# Mutations in a nanobody designed against a histidine-containing phosphotransfer protein

The starting design was a 125-residue nanobody, modelled against a largely helical surface of a rosid histidine-containing phosphotransfer protein. All structures and outcomes were computed, and no binding was measured.

Target sequence: MMLLLKELLNDNYKEIEQLEDDDNPGFLEEVFDSFWSNSTQLLASIEEDMYKTPPDYISMDKNLHQLKGSSASVGANKIRITVDIIREHLKEENLEIAKGSLRKLKMEHTTLKFKLDDYFQLLKQLGAAGP

Starting binder sequence: QVQLQESGGGTVQPGGSLKLSCSAAPEIAFSIQNMGWFRQAPGQEREFVAGIYIGIGRTYYADSVKGRFTISRDNAMNAVYLQMNSVKAEDTAVYYCAAGTLFGYLDREEYYDYWGQGTQVTVSS

Numbering is sequential along each chain, not by an antibody scheme. In the binder's CDR1, Phe30 lay against target Lys62, His65 and Gln66, and Gln33 hydrogen-bonded to target Ser73. In CDR2, Tyr53, Ile56 and Arg58 gathered around target Phe27. In CDR3, Leu102 met target Asn12, Phe103 sat among target Ile16, Phe27, Val31 and Ser73, and Tyr105 covered target Leu19. Each mutant was compared with its parent, the best design up to that point.

1. The Y53L/I56H/R58N mutant was predicted to form a much weaker complex than the parent. All three original residues had contacted target Phe27, and binder Arg58 had formed a salt bridge with target Glu30. The mutant could not be placed reliably, but it plausibly lost both nonpolar contact and charge pairing. The parent was kept.

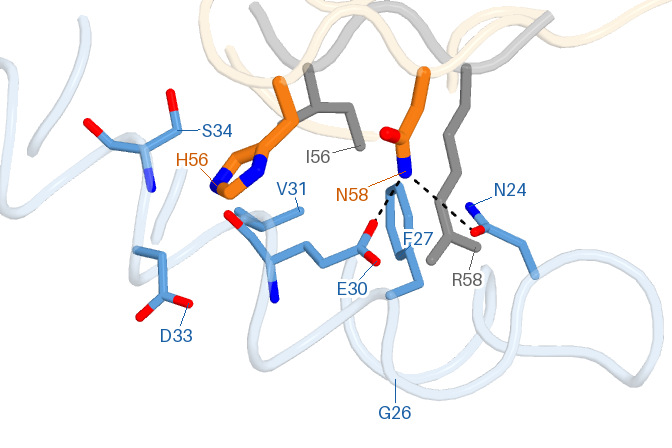
I56H and R58N near target Asn24, Phe27, Glu30 and Val31, with old side chains gray, new ones orange and target residues blue. The close-ups each come from a single predicted structure, whose polar contacts are dashed; a bond that most other predictions lack is treated as absent in the text.

2. Predicted engagement of the target by R58Q/T101L/F103A/Y105H waned sharply, and no dependable binding mode emerged. Alanine removed the binder ring that had lain among target Ile16, Phe27 and Val31, while glutamine lacked the charge to pair with target Glu30. Either loss could have contributed, and the mutations were dropped.

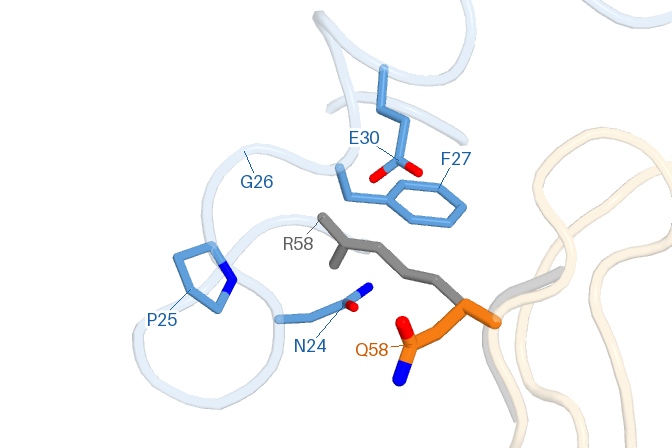
R58Q, laid onto the parent's pose, near target Asn24, Pro25, Phe27 and Glu30.

3. F30L/I56L/R58Y was expected to bind far more weakly than the parent and was discarded. Its placement was uncertain. Besides its salt bridge, binder Arg58 had hydrogen-bonded to target Asn24 and the Pro25 backbone, an arrangement that a rigid, neutral tyrosine probably could not reproduce. The new leucines may also have fitted poorly.

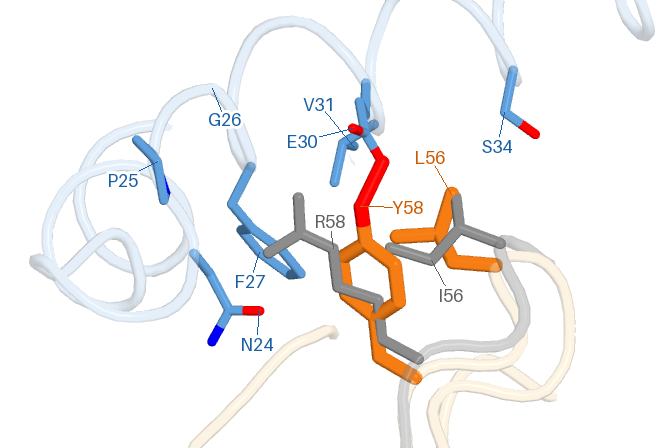
R58Y and I56L near target Asn24, Phe27, Glu30 and Val31.

4. When F30Q, G104I and Y105I were introduced, predicted binding weakened greatly. The binder lost the rings that had met target Lys62, His65 and Gln66 on one side and Leu19 on the other. A branched residue replacing binder Gly104 may also have strained CDR3, although no reliable complex was available to show this. The parent stood.

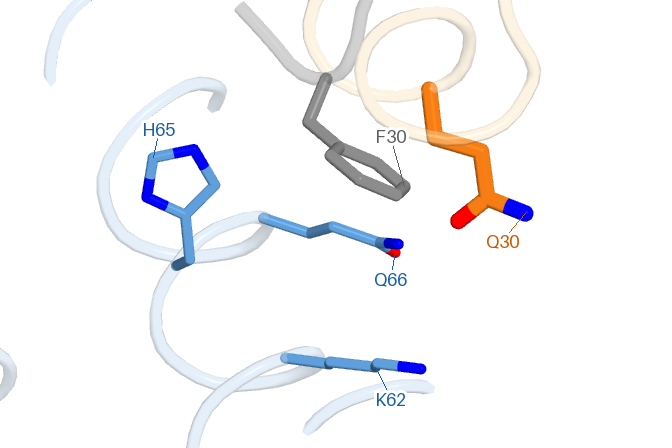
F30Q beside target Lys62, His65 and Gln66.

5. Our model estimated that L102F/Y105F/Y111F greatly diminished binding, and the mutant was set aside. Binder Leu102 had contacted target Asn12, while the tyrosines had covered target Leu19 and grazed Glu15. The new complex was unresolved, so crowding by Phe102 could not be distinguished from loss of the tyrosine hydroxyls.

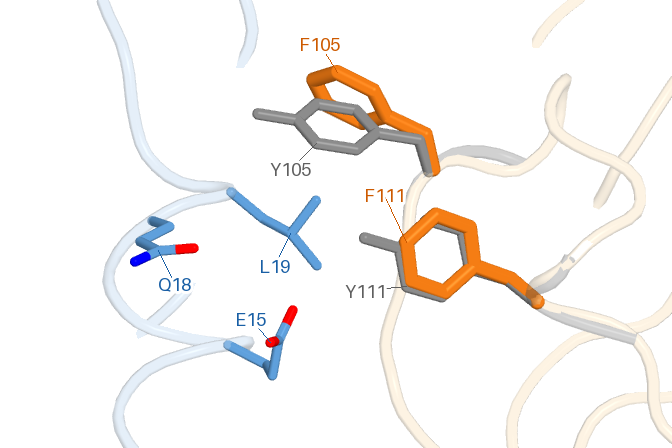
Y105F and Y111F, laid onto the parent's pose, near target Glu15, Gln18 and Leu19.

6. The complex with L102I/F103N/G104D/Y111F was predicted to be much weaker, and its geometry was uncertain. Binder Asn103 offered a small polar group where a ring had met nonpolar side chains, and Asp104 added charge at a position formerly next to target Leu19. Both seemed ill suited to that surface. Nothing was carried forward.

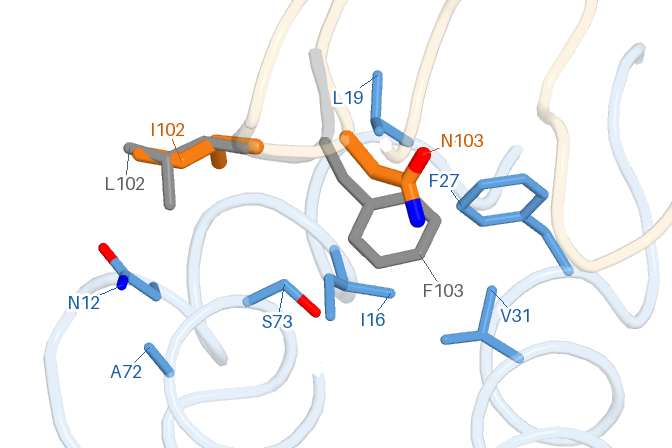
F103N and L102I, laid onto the parent's pose, near target Asn12, Ile16, Phe27 and Val31.

7. Modelled engagement by I56M/R58V/T101L/L102I fell steeply, leaving the parent in place. No trustworthy orientation was found. All the replacements were hydrophobic, but valine could supply neither the hydrogen bonds nor the charge of binder Arg58, suggesting that nonpolar character alone was insufficient around target Phe27.

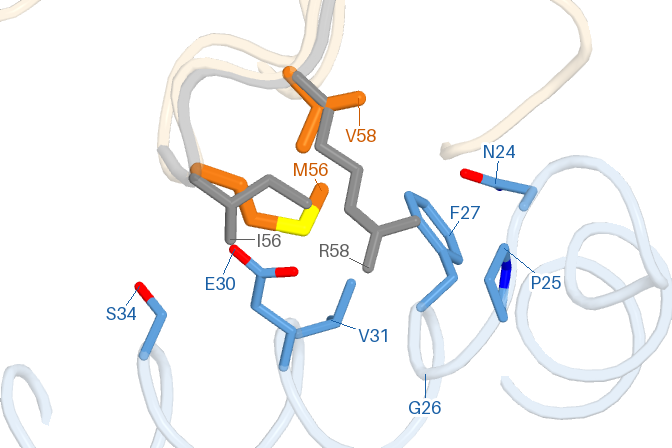
I56M and R58V, laid onto the parent's pose, near target Asn24, Phe27, Glu30 and Val31.

8. F30G/G55M/F103Y/G104S was expected to bind more tightly and became the parent. Binder Tyr103 retained the ring's contacts with target Ile16, Phe27, Val31 and Ser73, while Ser104, like glycine, grazed target Leu19. Binder Gly30 gave up the phenylalanine's packing and only brushed target Gln66 and Gly69. Binder Met55 kept a light contact with target Ser34 and added one with Asn38. These contacts did not clearly explain the gain.

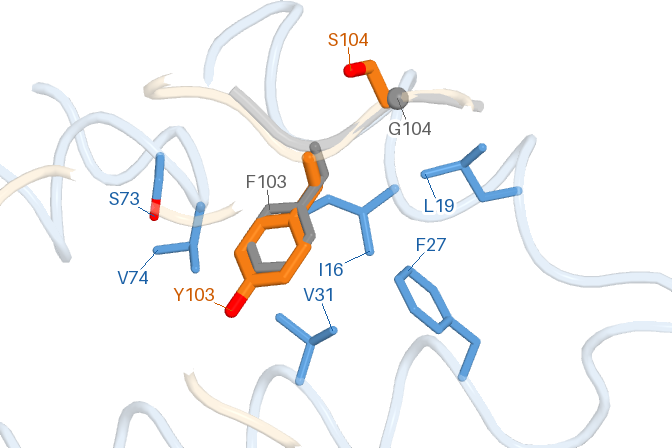
F103Y and G104S near target Ile16, Leu19, Phe27, Val31 and Ser73.

9. With I56L, R58F, Y60H and Y105T introduced, predicted binding weakened greatly. Binder Phe58 still lay against target Phe27 but lacked the arginine's hydrogen bonds and salt bridge, and binder Tyr60's hydrogen bond to target Asn24 disappeared. Binder Leu56 lost target Glu30, Thr105 scarcely reached target Leu19, and the unmutated Tyr103 lost target Phe27. The disturbance thus appeared to spread, and the mutant was dropped.

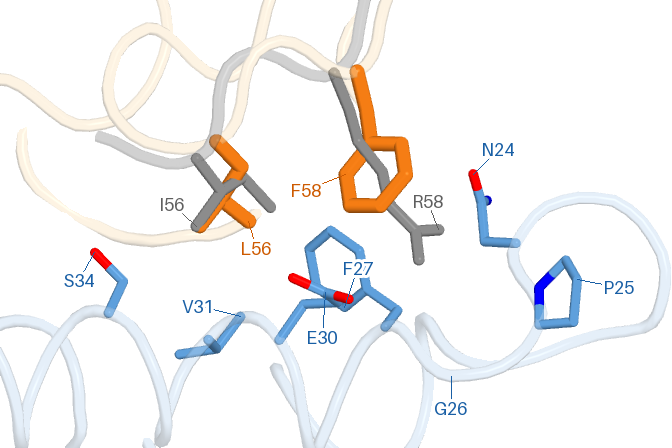
R58F and I56L near target Asn24, Pro25, Phe27, Glu30 and Val31.

10. Our model estimated that I56Y/Y60K/T101Y severely diminished binding, so the parent was retained. The mutant had no well-defined placement. Tyrosine may have been too bulky where binder Ile56 had fitted against target Phe27, Glu30 and Val31, or where binder Thr101 had skimmed target Ser73. The binder tyrosine bonded to target Asn24 was also gone.

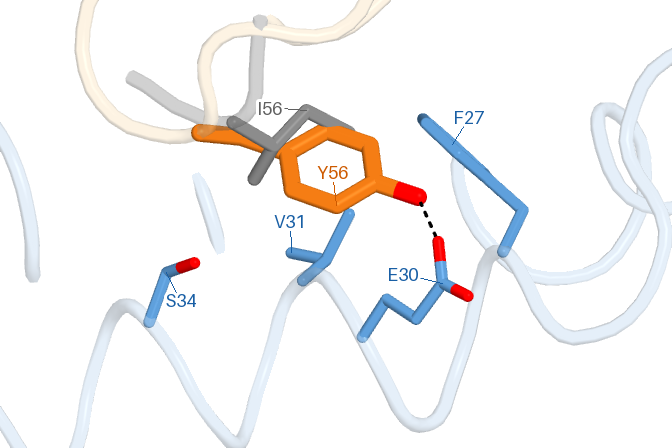
I56Y near target Phe27, Glu30, Val31 and Ser34.

11. The complex with E27D/Y103F/S104G was predicted to be about as tight as that of the parent, which was kept. Binder Glu27 had made a backbone hydrogen bond to target His65, which Asp27 only brushed. The CDR3 reversions left their contacts unchanged. Either ring therefore seemed acceptable at binder position 103, hinting that mutant 8 owed more to F30G or G55M.

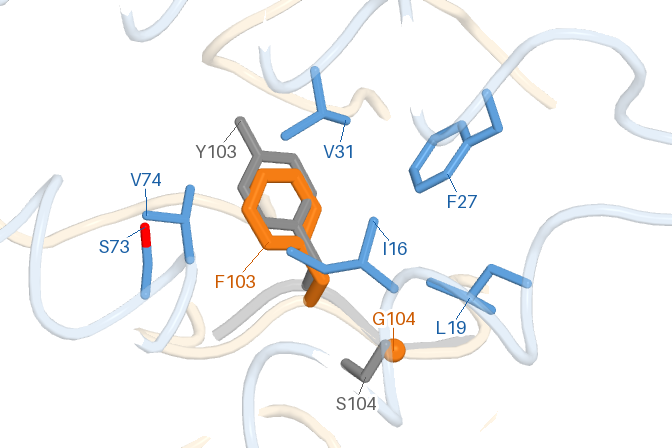
Y103F and S104G near target Ile16, Leu19, Phe27, Val31 and Ser73.

12. Predicted engagement by I54P/M55G/L102P/Y103F dropped sharply, with no credible complex, and the mutant was discarded. Because Y103F had been tolerated in mutant 11, the prolines or the loss of binder Met55 were likelier causes. Binder Ile54 had lacked a steady contact and Leu102 had met target Asn12, but proline restricts the backbone and could have distorted either loop.

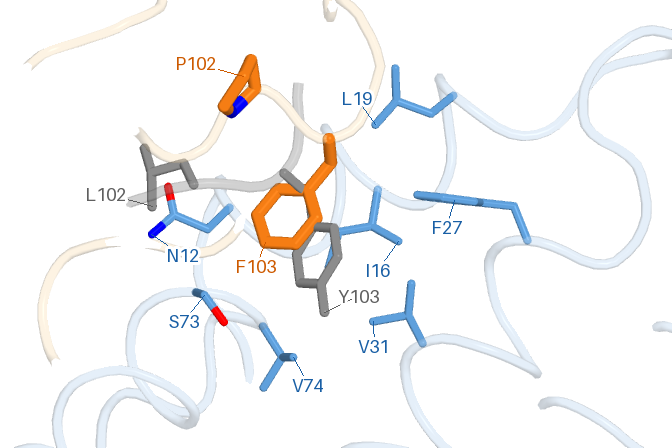
Y103F and L102P, laid onto the parent's pose, near target Asn12, Ile16, Phe27 and Ser73.

13. G30H/Y53F/Y60F/Y103G was expected to bind far more weakly and was not kept. Its orientation was unresolved. Glycine deleted the binder ring spanning target Ile16, Phe27, Val31 and Ser73, probably leaving a gap. Binder positions 53 and 60 also lost their hydroxyls, the latter a likely partner of target Asn24.

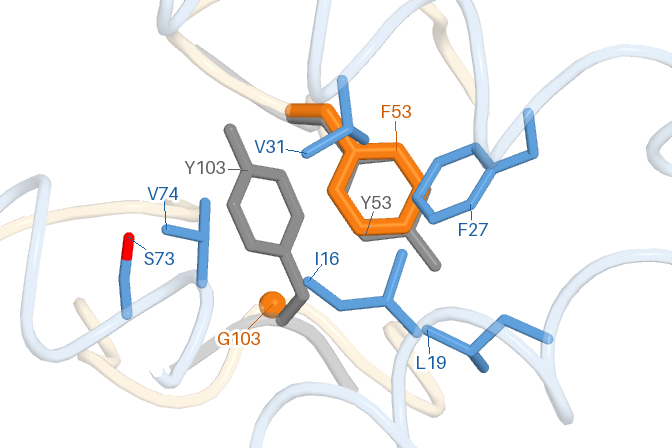
Y103G and Y53F, laid onto the parent's pose, near target Ile16, Phe27, Val31 and Ser73.

14. When G30R, T101G, Y103F and Y105R were introduced, predicted binding weakened, and the parent remained. Binder Phe103 and Arg105 preserved their predecessors' contacts, Gly101 still grazed target Ser73, and binder Met55 settled against target Ser34. The contacts offered no clear explanation, although binder Arg30 now brushed target Lys62, where like charges may have repelled.

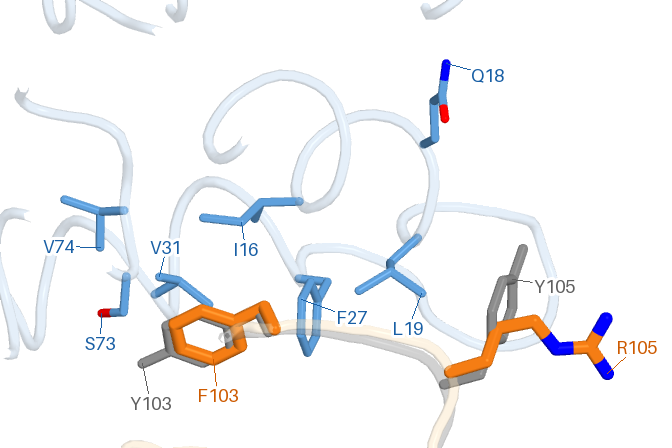
Y103F and Y105R near target Ile16, Gln18, Leu19, Phe27 and Val31.

15. Our model estimated that S31N/Y105R/Y111K boosted binding, and this mutant became the parent. Binder Ser31 had only skimmed target Gly69, whereas the longer Asn31 rested against it and hydrogen-bonded to target His65. Binder Arg105 maintained contact with target Leu19, presumably through its aliphatic stem, and Lys111 just reached the oppositely charged target Glu15. The new hydrogen bond was a plausible contributor, but its effect was not isolated.

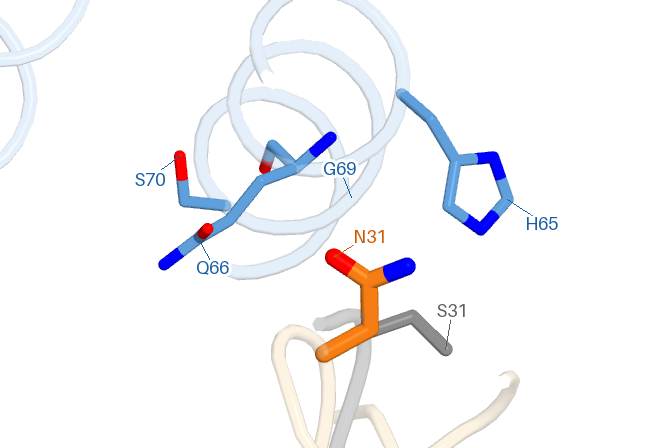
S31N near target His65, Gln66, Gly69 and Ser70.

16. The complex with N31R/M55G/T101G/Y103F was predicted to be far weaker, and the mutations were dropped. Binder Arg31 lost the asparagine's contacts with target His65 and Gly69, Gly101 no longer reached target Ser73, and Gly55 still grazed target Ser34. Binder Phe103 left its usual partners and merely brushed target Leu19. Since phenylalanine had fitted there before, the accompanying mutations probably shifted the binder.

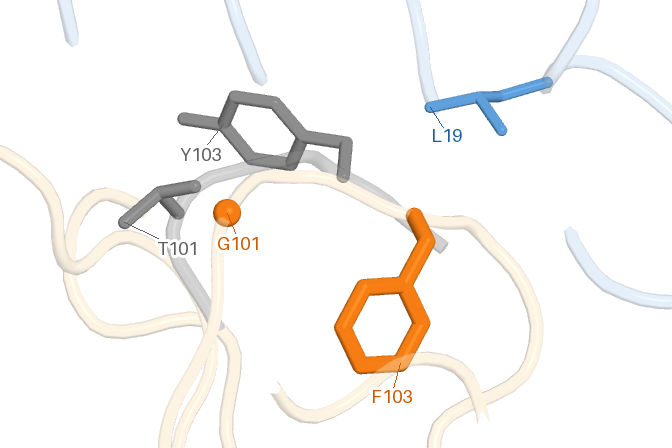
Y103F and T101G near target Leu19, with the parent laid onto the mutant's pose.

17. Computed engagement by G30F/I56K/L102P/Y103I declined steeply, and the parent was retained. The mutant could not be positioned with confidence. Binder Lys56 might have paired with target Glu30, but its charge seemed unsuited to neighbouring Phe27 and Val31. CDR3 also lost the Tyr103 ring and the leucine that had contacted target Asn12 and Ser73.

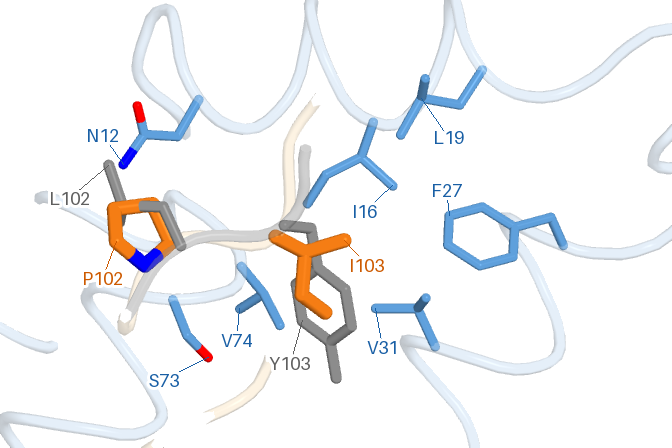
Y103I and L102P near target Asn12, Ile16, Phe27, Val31 and Ser73.

18. G30I/I56G/Y103T was expected to bind much more weakly and was discarded. Binder Thr103 gained hydrogen bonds to target Ser73, Ile30 met target His65, and Met55 spread over target Val31, Ser34 and Phe35. However, binder positions 56 and 103 both lost target Phe27, while Asn31 and Leu102 ceased to rest on target Gly69 and Ser73, respectively. The new contacts apparently could not replace the lost packing.

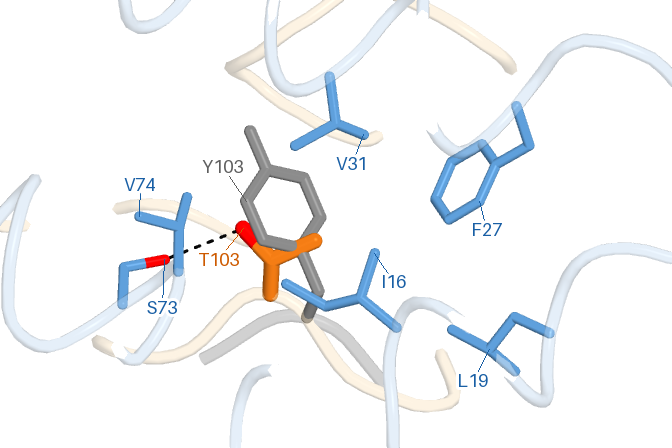
Y103T near target Ile16, Phe27, Val31 and Ser73.

The best design was mutant 15, which carried F30G, S31N, G55M, F103Y, G104S, Y105R and Y111K. It was predicted to bind far better than the starting design, and its interface was modelled with confidence.

Final binder sequence: QVQLQESGGGTVQPGGSLKLSCSAAPEIAGNIQNMGWFRQAPGQEREFVAGIYIMIGRTYYADSVKGRFTISRDNAMNAVYLQMNSVKAEDTAVYYCAAGTLYSRLDREEKYDYWGQGTQVTVSS

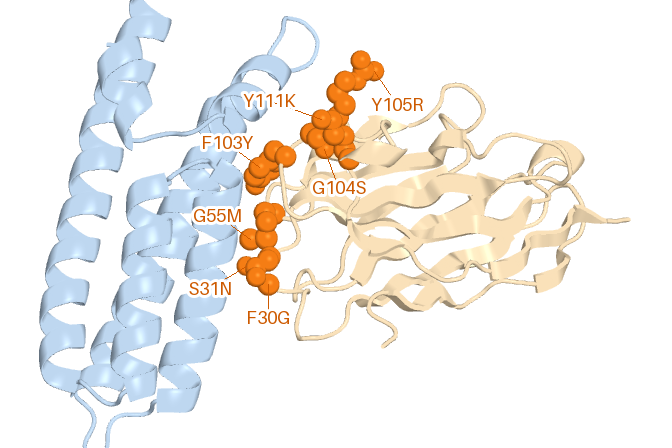
The whole final complex, with the target pale blue, the binder pale orange and side chains that differ from the start as orange spheres.

Because mutations always came in groups, preferences at single positions remained inferences. The predictions favored enclosing target Phe27 with binder Tyr53, Ile56, Arg58 and an aromatic residue, tyrosine or phenylalanine, at 103. Arginine suited position 58 by also engaging target Asn24, Pro25 and Glu30. Around this core, they favored binder Leu102 against target Asn12 and Ser73, binder Gln33 against target Ser73, and tyrosine or arginine at 105 over target Leu19. Predicted gains accompanied glycine at binder position 30, methionine at 55, lysine at 111 and an asparagine at 31 able to hydrogen-bond to target His65. The predictions disfavored combinations that replaced binder Tyr53, Ile56, Arg58 or Leu102, even conservatively, removed the ring at 103, or put proline at 54 or 102.